Client: The target is a DUF3389 family protein from an unclassified Shewanella, possibly a single domain of it.

Target sequence: MILNIPLGKIIITAHEVQVRLTSSGVVLQSYCEDLVLLPGPLLLADAGAVRWSLPLSQEAADVMLDVIGPQLLKR

Starting nanobody, numbered sequentially like the target: QVQLVESGGGLVQAGGSLRLSCAASGSISSISSMGWYRQAPGKQRELVAAIYSTGGAEYADSVKGRFTISRDNAKNTVYLQMNSLKPGDTAVYYCNLDQLRNDRDYDYWGQGTQVTVSS

Predicted structure:
């Protein structure tokens, strides 16, 4: 699954997510199980070697919830 | 391996409408993301709209409520219906197809189609 967003793109595989930021060339990575979706909506990765967060549109958040599952809403 | 052909651009009066089309051919995976970007002179290219393989769509805030993206999967074609056009929508519009193959992403771009909105 690939989501094109204004800042770049989000690549969702079976086990992990990569966020590629177009203007900076930065690539953020997390396992799907380590992601949390917070109000805003805000995507948070806080269990890997690097803590990062990404503001999402409601549409992108809804797609991530459908693809990854309701565990995104826990914690 | 993928070719994108855009059509439907042109000159239109403010308040008017245009419909852009982009036909994709070649080695297209069953799961791909398609969309439209635009670039005005002296500005960076920006996302206008994207349609996800799930059927959901992303829009830039500046076009929400005026533009609608749709996809015909049988024809591998994406459409951008542009209503209530403003002079600020003047740009070259590029079709994009992005696909994941063997956990690698591949980007494809059209040559662009000019949209000019006169006041």
């Amino acid at each position: 699954m690939i989501l094109n967003i204004p800042l770049g793109k989000i690549i969702i595989t079976a086990h992990e997510v990569q966020v590629r930021l177009t203007s900076s060339g930065v690539v953020l990575q997390s396992y799907c199980e380590d992601l949390v979706l917070l109000p805003g909506p805000l995507l948070l990765a806080d269990a890997g070697a690097v803590r990062w967060s990404l503001p999402l549109s409601q549409e992108a958040a809804d797609v991530m919830l459908d693809v990854i599952g309701p565990q995104l809403l826990k914690r | 391996q993928v070719q994108l052909v855009e059509s439907g651009g042109g000159l239109v009066q403010a308040g008017g409408s245009l419909r852009l089309s982009c036909a994709a051919s070649g080695s297209i995976s069953s799961i791909s993301s398609m969309g439209w970007y635009r670039q005005a002179p002296g500005k960076q290219r920006e996302l206008v709209a994207a349609i996800y393989s799930t059927g959901g769509a992303e829009y830039a805030d500046s076009v929400k409520g005026r533009f609608t993206i749709s996809r015909d999967n049988a024809k591998n074609t994406v459409y951008l219906q542009m209503n209530s056009l403003k002079p600020g929508d003047t740009a070259v519009y590029y079709c994009n197809l992005d696909q994941l193959r063997n956990d690698r992403d591949y980007d494809y771009w059209g040559q662009g189609t000019q949209v000019t909105v006169s006041s």

Consultant: All structures and binding effects discussed here are computed predictions, not measurements.

Client: The first mutant is S33N/G56N/D103S. S33, in CDR1, packs against target I2 and hydrogen-bonds to N4. G56 in CDR2 and D103 in CDR3 only graze target E59 and T13, respectively. Is affinity expected to increase?

Consultant: No; a decrease is expected, and no reliable pose emerges. Asparagine may fit poorly where serine sits so close to the target, but any of the swaps could be responsible.

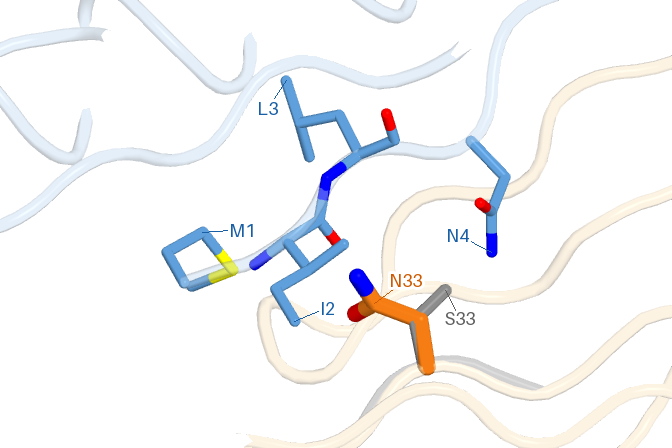
S33N overlaid on the earlier pose near target I2 and N4, with the old side chain gray, the new one orange and target residues blue. Throughout, dashed lines are the polar contacts of just the one model drawn; the text follows the consensus of the predictions, so the two can differ.

Client: In CDR3, N96 brushes target N4, while D105 forms salt bridges with target K9 and R20 and rests on I11. Evaluate N96L/D105G: better binder, worse or equivalent?

Consultant: A worse binder is predicted, with no dependable placement. Glycine leaves nothing to engage that positively charged patch, and leucine puts a nonpolar group beside target N4. Either could hurt.

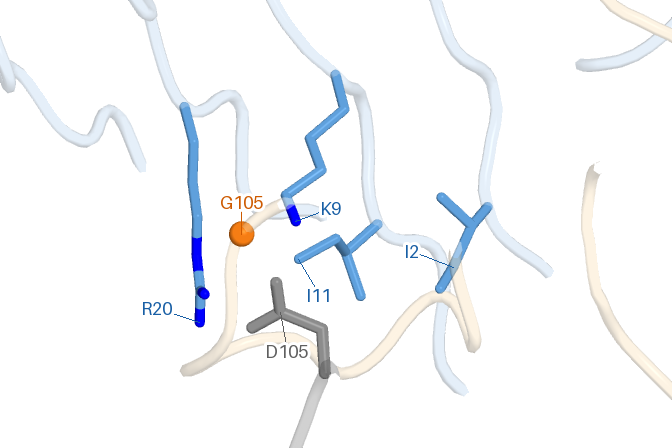
D105G overlaid on the earlier pose, by target K9, I11 and R20.

Client: Y52, in CDR2, lies against target L3 and V63 and hydrogen-bonds to the backbone of N4. Claim: Y52F and the starting design bind about equally. True or false?

Consultant: False; the mutant is predicted to bind worse, and its pose is uncertain. Only the hydroxyl is removed, which suggests that the ring needs a hydrogen-bond donor for the target backbone.

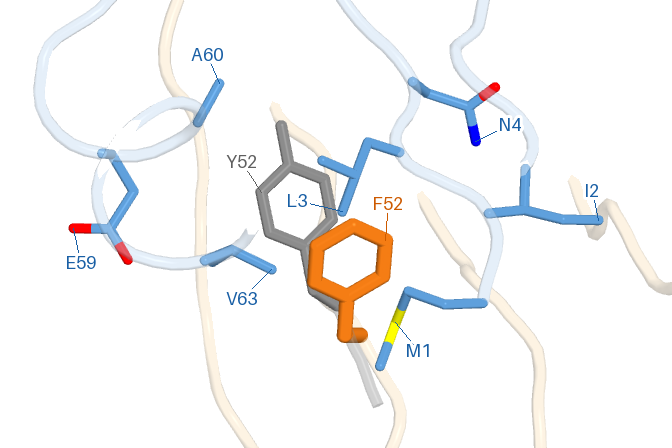
Y52F overlaid on the earlier pose, near target L3, N4 and V63.

Client: G56P/D103S/D105E changes the light contacts with target E59 and T13, plus the aspartate paired with target K9 and R20. Should affinity rise?

Consultant: No; it is expected to fall, and the binder finds no convincing position. Glutamate preserves the charge, while proline restricts a formerly flexible backbone and might distort CDR2. The cause isn't isolated, and the starting design remains the working design.

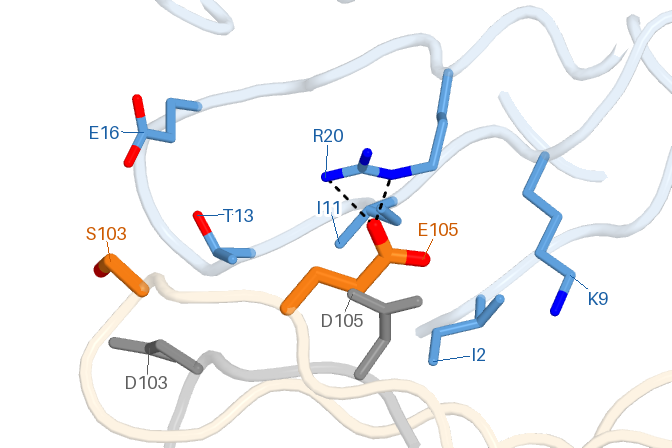
D105E and D103S, with target K9, I11, T13 and R20.

Client: Y52W replaces the tyrosine that touches target L3, V63 and the N4 backbone. Better, worse or equivalent?

Consultant: A far better binder, by prediction, and it becomes the working design. W52 keeps those contacts and also packs on E59 and A60 in the target's helix, although binder D107 loses its salt bridge to target K9. The indole probably covers more surface while its NH supplies the donor that phenylalanine lacks.

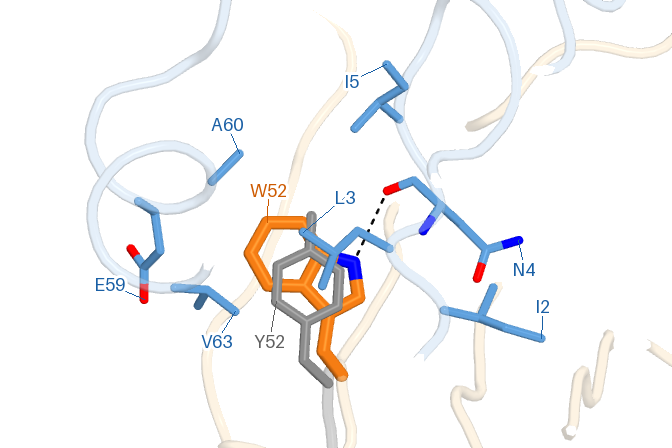
Y52W among target L3, N4, E59, A60 and V63.

Client: Next is I31N/N96D/D105E. I31, in CDR1, has no consistent contact, N96 skims target N4, and D105 pairs with target K9 and R20 and touches I11. True or false: binding stays about the same?

Consultant: False; better binding is predicted, and all three swaps carry forward. N31 grazes target I2, D96 still skims N4, and E105 keeps the salt bridges without the I11 packing. Binder D98 gains a hydrogen bond to target N4, and D107 regains K9. More negative charge near that lysine may help, though no swap can claim the credit alone.

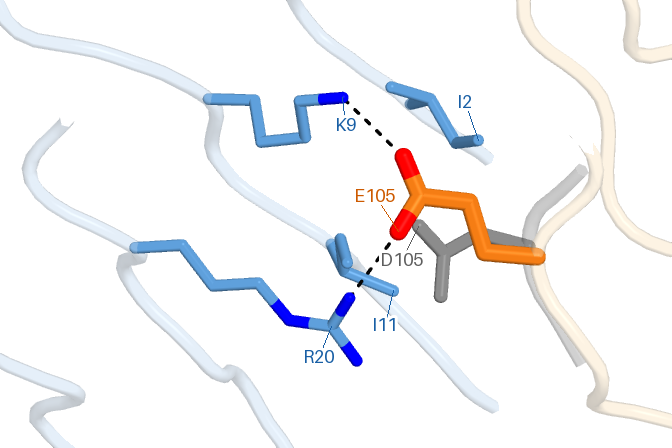
D105E beside target I2, K9, I11 and R20.

Client: In CDR2, A50 packs on target N4 and Y59 brushes P6. E105 pairs with target K9 and R20. Is A50V/Y59F/E105Y expected to increase affinity?

Consultant: No; essentially no change is expected, so the working design stays. V50 and F59 keep the old contacts. Y105 packs on target I2, I11 and R20 and hydrogen-bonds to K9, while binder D96 picks up target N4 and K9. These gains plausibly offset the lost salt bridges and the packing lost by binder E58 and L100.

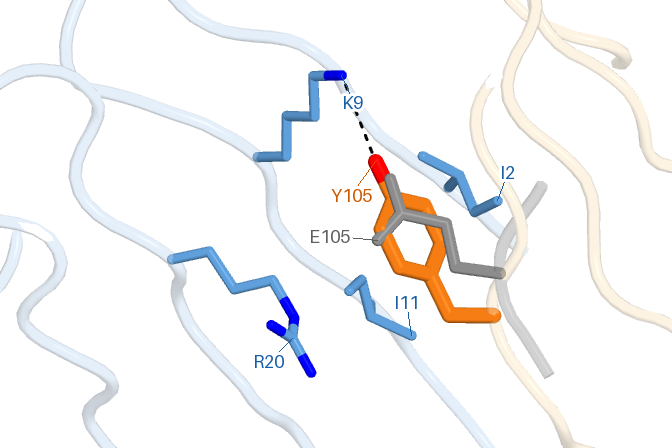
E105Y with target I2, K9, I11 and R20.

Client: D98, in CDR3, packs on target I2, hydrogen-bonds to N4 and forms a salt bridge with K9. D103 grazes target T13. How do you rate D98W/D103E?

Consultant: Far worse in predicted binding. W98 lies against target I2, K9 and I11 but loses the polar bonds, and E103 makes no lasting contact. Binder E105 also lets go of target K9, although D96 pairs with it. Bulk seems a poor substitute for the small acid at 98, but D103E may contribute.

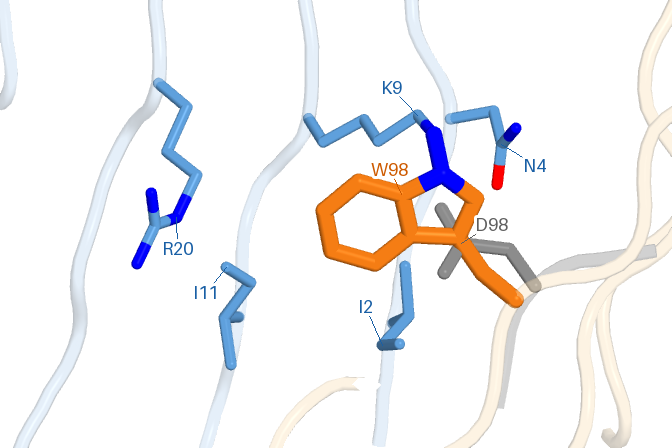
D98W near target I2, N4, K9 and I11.

Client: N31 and CDR3's Q99 both lightly touch target I2, and E105 bridges to K9 and R20. Claim: N31L/Q99P/E105D binds about as well as the working design.

Consultant: False; it is predicted to bind far worse, without a trustworthy pose. Aspartate at 105 makes those bridges in the starting design, so shortening alone is a doubtful explanation. Proline might reshape CDR3 beside D98 and L100, which both contact the target.

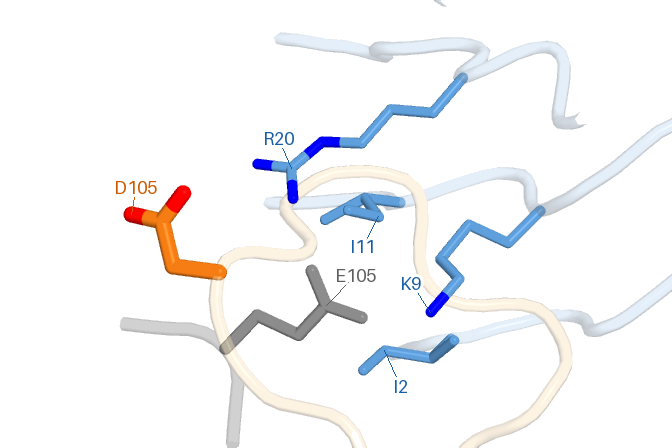
E105D overlaid on the earlier pose, by target K9 and R20.

Client: A57, in CDR2, has only a faint contact with target E59, as does D96 with target N4. Would A57R/D96H be expected to raise affinity?

Consultant: No; a large decrease is expected. Both faint contacts persist, and arginine forms no salt bridge with target E59. Binder A50 loses its packing on target N4, and L100 on M1. Removing an acid near target K9 may be costly, though the arginine could share the blame.

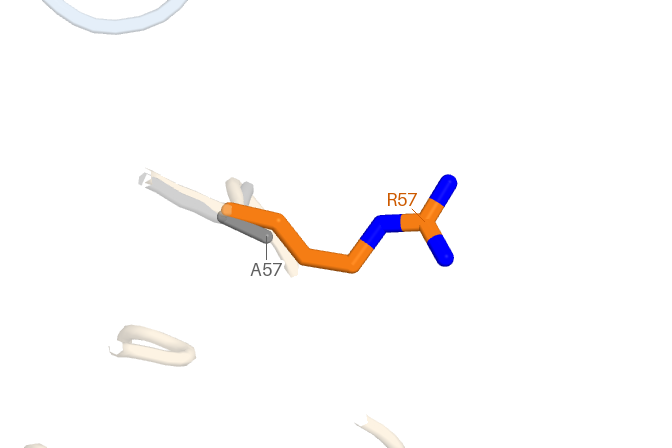
A57R, with no target residue close enough to draw.

Client: T54, in CDR2, packs against target M1 and V63. Evaluate T54G.

Consultant: Worse, according to the prediction. G54 holds no steady contact, and binder D98 loses its hydrogen bond to target N4. Threonine probably fills space against those nonpolar side chains that glycine leaves empty.

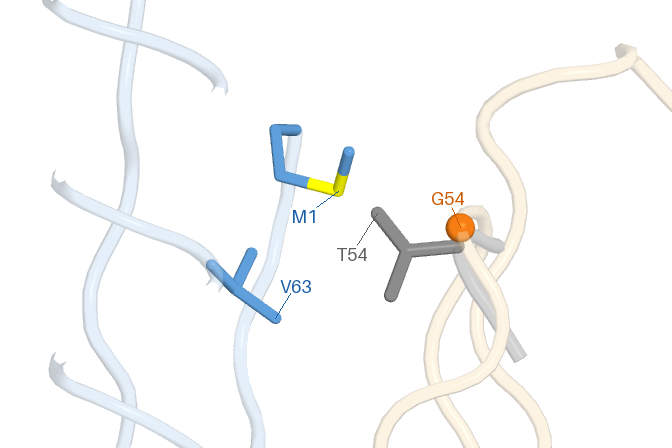
T54G beside target M1 and V63.

Client: A57M lengthens the alanine that skims target E59. True or false: the mutant and the working design bind about equally?

Consultant: True, about equally in the model, so it isn't adopted. M57 still only skims target E59. Binder S33 switches its hydrogen bond from target N4 to the I2 backbone, D98 loses its bond to N4, and framework L47 gains packing there. These shifts appear to cancel.

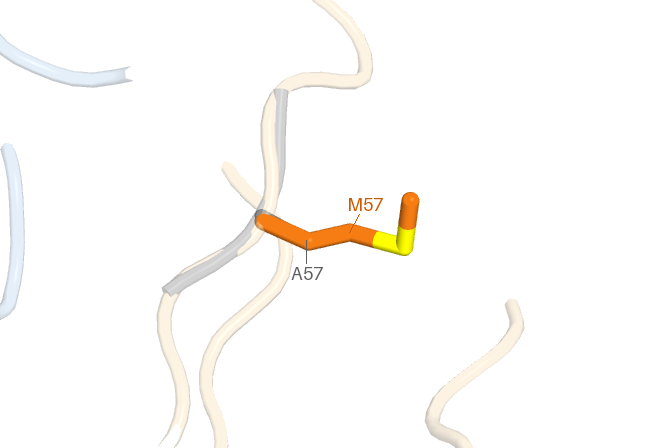
A57M, with no target residue within drawing range.

Client: S33 hydrogen-bonds to target N4, and A50 packs against the same residue. Is an affinity gain expected from S33N/A50P?

Consultant: No; a large loss is expected, with no credible pose. Both swaps alter the surface that receives target N4. Proline also removes a backbone NH and could disturb the strand leading to W52. Both mutants containing S33N fare poorly, but neither tests it alone.

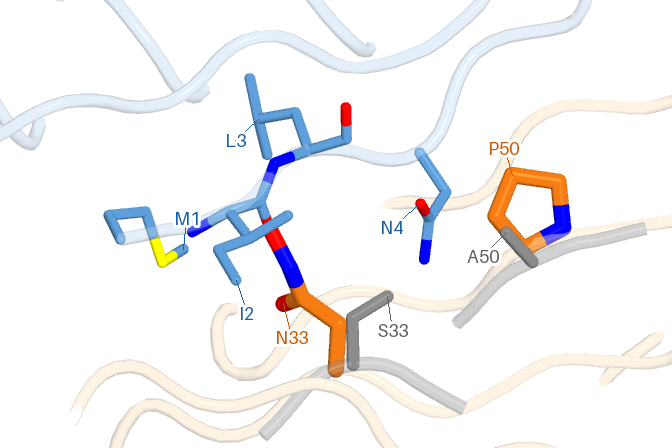
S33N and A50P near target M1, I2, L3 and N4.

Client: Consider S33G/E58R/L100T. S33 bonds to target N4. E58, in CDR2, packs on target I5 and P6 and hydrogen-bonds to S57. L100 covers target M1, I2 and I11. Better, worse or equivalent?

Consultant: The prediction is far worse, and the complex can't be placed reliably. The mutant removes a hydroxyl, reverses a charge and shrinks a hydrophobic contact. Each is a plausible cost, and their shares are unknown.

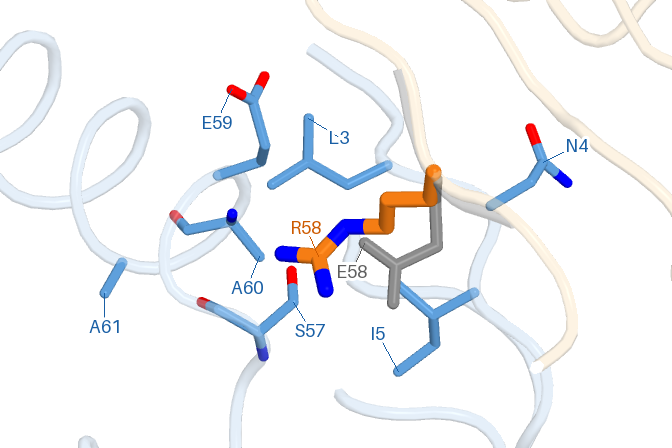
E58R overlaid on the earlier pose, near target I5, S57 and E59.

Client: Y59 just brushes target P6. Claim: Y59F alone leaves binding about the same.

Consultant: True, as modelled, and the working design is unchanged. F59 brushes target P6 too, and binder S33 trades its bond to target N4 for one to the I2 backbone. Unlike the hydroxyl at 52, this one has no evident job at the interface.

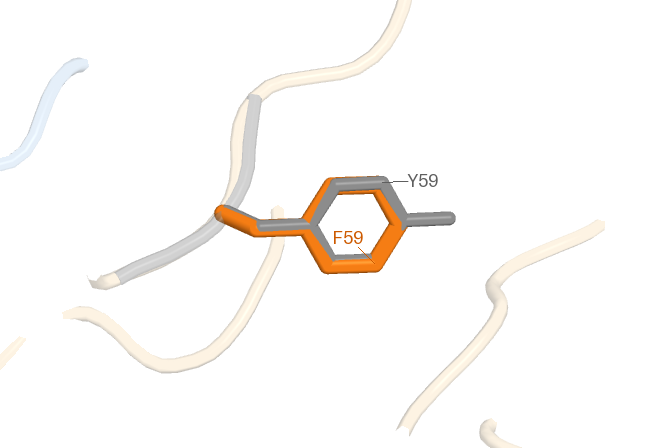
Y59F, with no target residue near enough to show.

Client: A57M/Y59F combines the swaps at the light contacts with target E59 and P6. Is affinity expected to go up?

Consultant: Yes, an increase is expected, and this becomes the working design. M57 hydrogen-bonds to target E59 through backbone, while F59 still grazes P6. Binder S33 packs on target I2 and bonds to its backbone, and L47 packs on N4. In exchange, S33 and D98 lose their bonds to target N4, and E105 its bridge to K9. Neither swap helps alone, so a small joint repositioning is possible, but the contacts don't fully explain the gain.

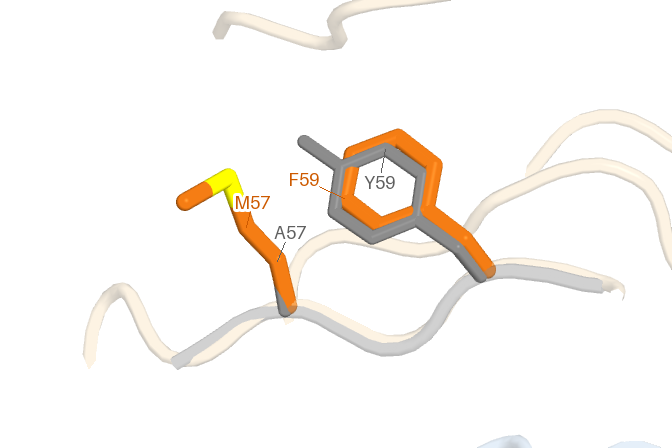
A57M and Y59F, with no target residue close enough to appear.

Client: M57 has that backbone bond to target E59. D98 now packs on target I2 and K9 and forms salt bridges with K9 and R20. What is your verdict on M57S/D98E?

Consultant: A worse binder is predicted. S57 keeps the backbone bond. E98 keeps the packing and the K9 bridge and bonds to target N4, but misses R20. Binder D96 and D107 lose target K9 as E105 gains it. The longer acid may upset the arrangement of charges, although an effect of M57S can't be excluded.

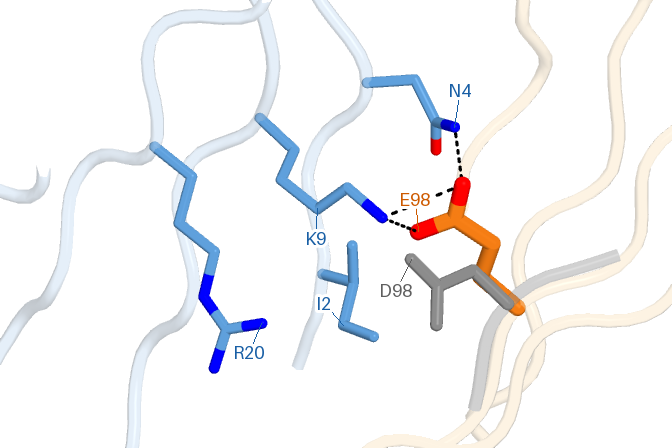
D98E with target I2, N4, K9 and R20.

Client: S33 packs on target I2 and bonds to its backbone, and D107, in CDR3, pairs with target K9 and R20. True or false: S33P/D107E binds about equally?

Consultant: False; weaker binding is predicted. P33 keeps the packing but cannot donate a hydrogen bond, and E107 bridges only to target K9. Binder D96 loses target K9 and D98 loses R20, while E105 regains K9. The missing donor and the rearranged acids could both contribute.

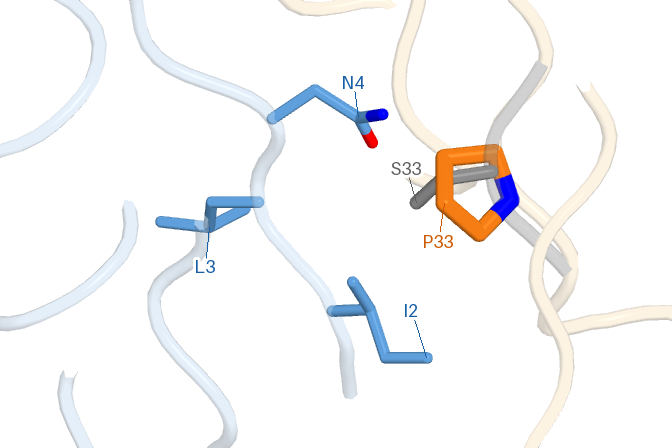
S33P beside target I2, L3 and N4.

Client: T54 packs on target M1 and V63, M57 has its backbone bond to target E59, and D96 now bonds to target N4 and pairs with K9. Is T54V/M57A/D96N expected to improve affinity?

Consultant: No; a large decrease is expected. V54 preserves the packing, but A57 and N96 merely graze target E59 and N4. Binder D98 also loses target R20, though E105 regains K9. Undoing two adopted swaps, including the charge at 96, is a likely cause, but the lost threonine hydroxyl may matter too.

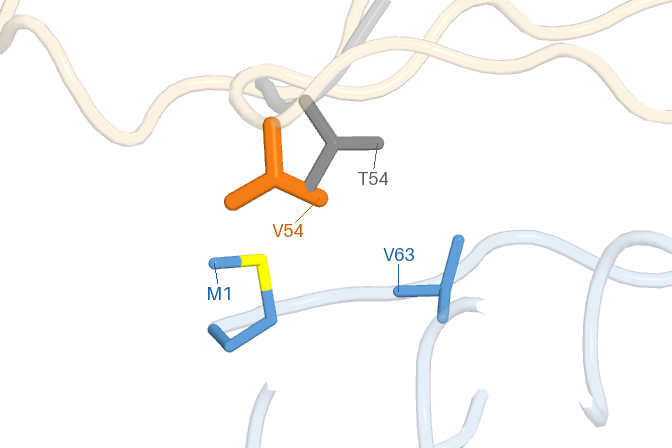
T54V with target M1 and V63.

Client: Which design is best overall, and what does this target want?

Consultant: The best carries I31N/Y52W/A57M/Y59F/N96D/D105E. It has a confidently modelled interface and is predicted to bind far better than the starting design.

Final sequence: QVQLVESGGGLVQAGGSLRLSCAASGSISSNSSMGWYRQAPGKQRELVAAIWSTGGMEFADSVKGRFTISRDNAKNTVYLQMNSLKPGDTAVYYCDLDQLRNDREYDYWGQGTQVTVSS

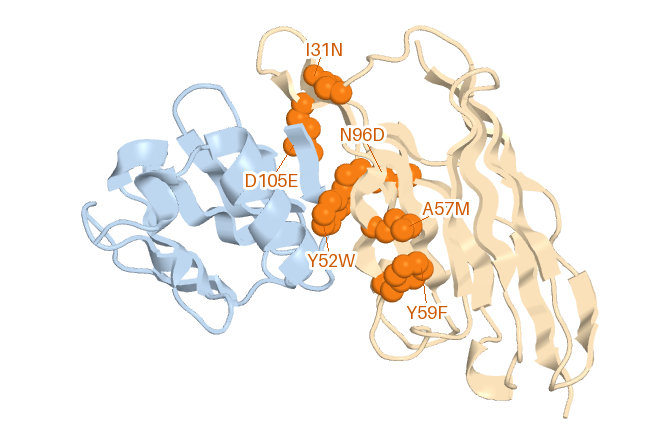
The final complex, with the target pale blue, the binder pale orange and side chains that differ from the start as orange spheres.

The predictions favor a large aromatic with a hydrogen-bond donor at binder position 52. Tryptophan reaches the target's N4 backbone while covering L3 and the helix at E59, A60 and V63. Nearby, T54 supplies a side chain against target M1 and V63. Methionine at 57 and phenylalanine at 59 are favored only together.

Along the target's first strand and the loop after it, the favored design keeps a small donor, S33, against I2 and hydrophobic L100 over M1, I2 and I11. Binder Y37 hydrogen-bonds to target N4, A50 packs against it, and L47 and E58 cover target I5 and P6, with E58 also bonding to S57.

Facing target K9 and R20, the predictions favor an acidic CDR3, with aspartates at 96, 98 and 107 and glutamate at 105, where tyrosine is tolerated in one combination.

The clearest things to avoid are losing the donor at 52 and stripping the side chain from 54. With less certainty, since these swaps come in groups, the predictions also disfavor replacing S33, neutralizing D96, enlarging D98 or D107, and introducing prolines in or beside the binding loops.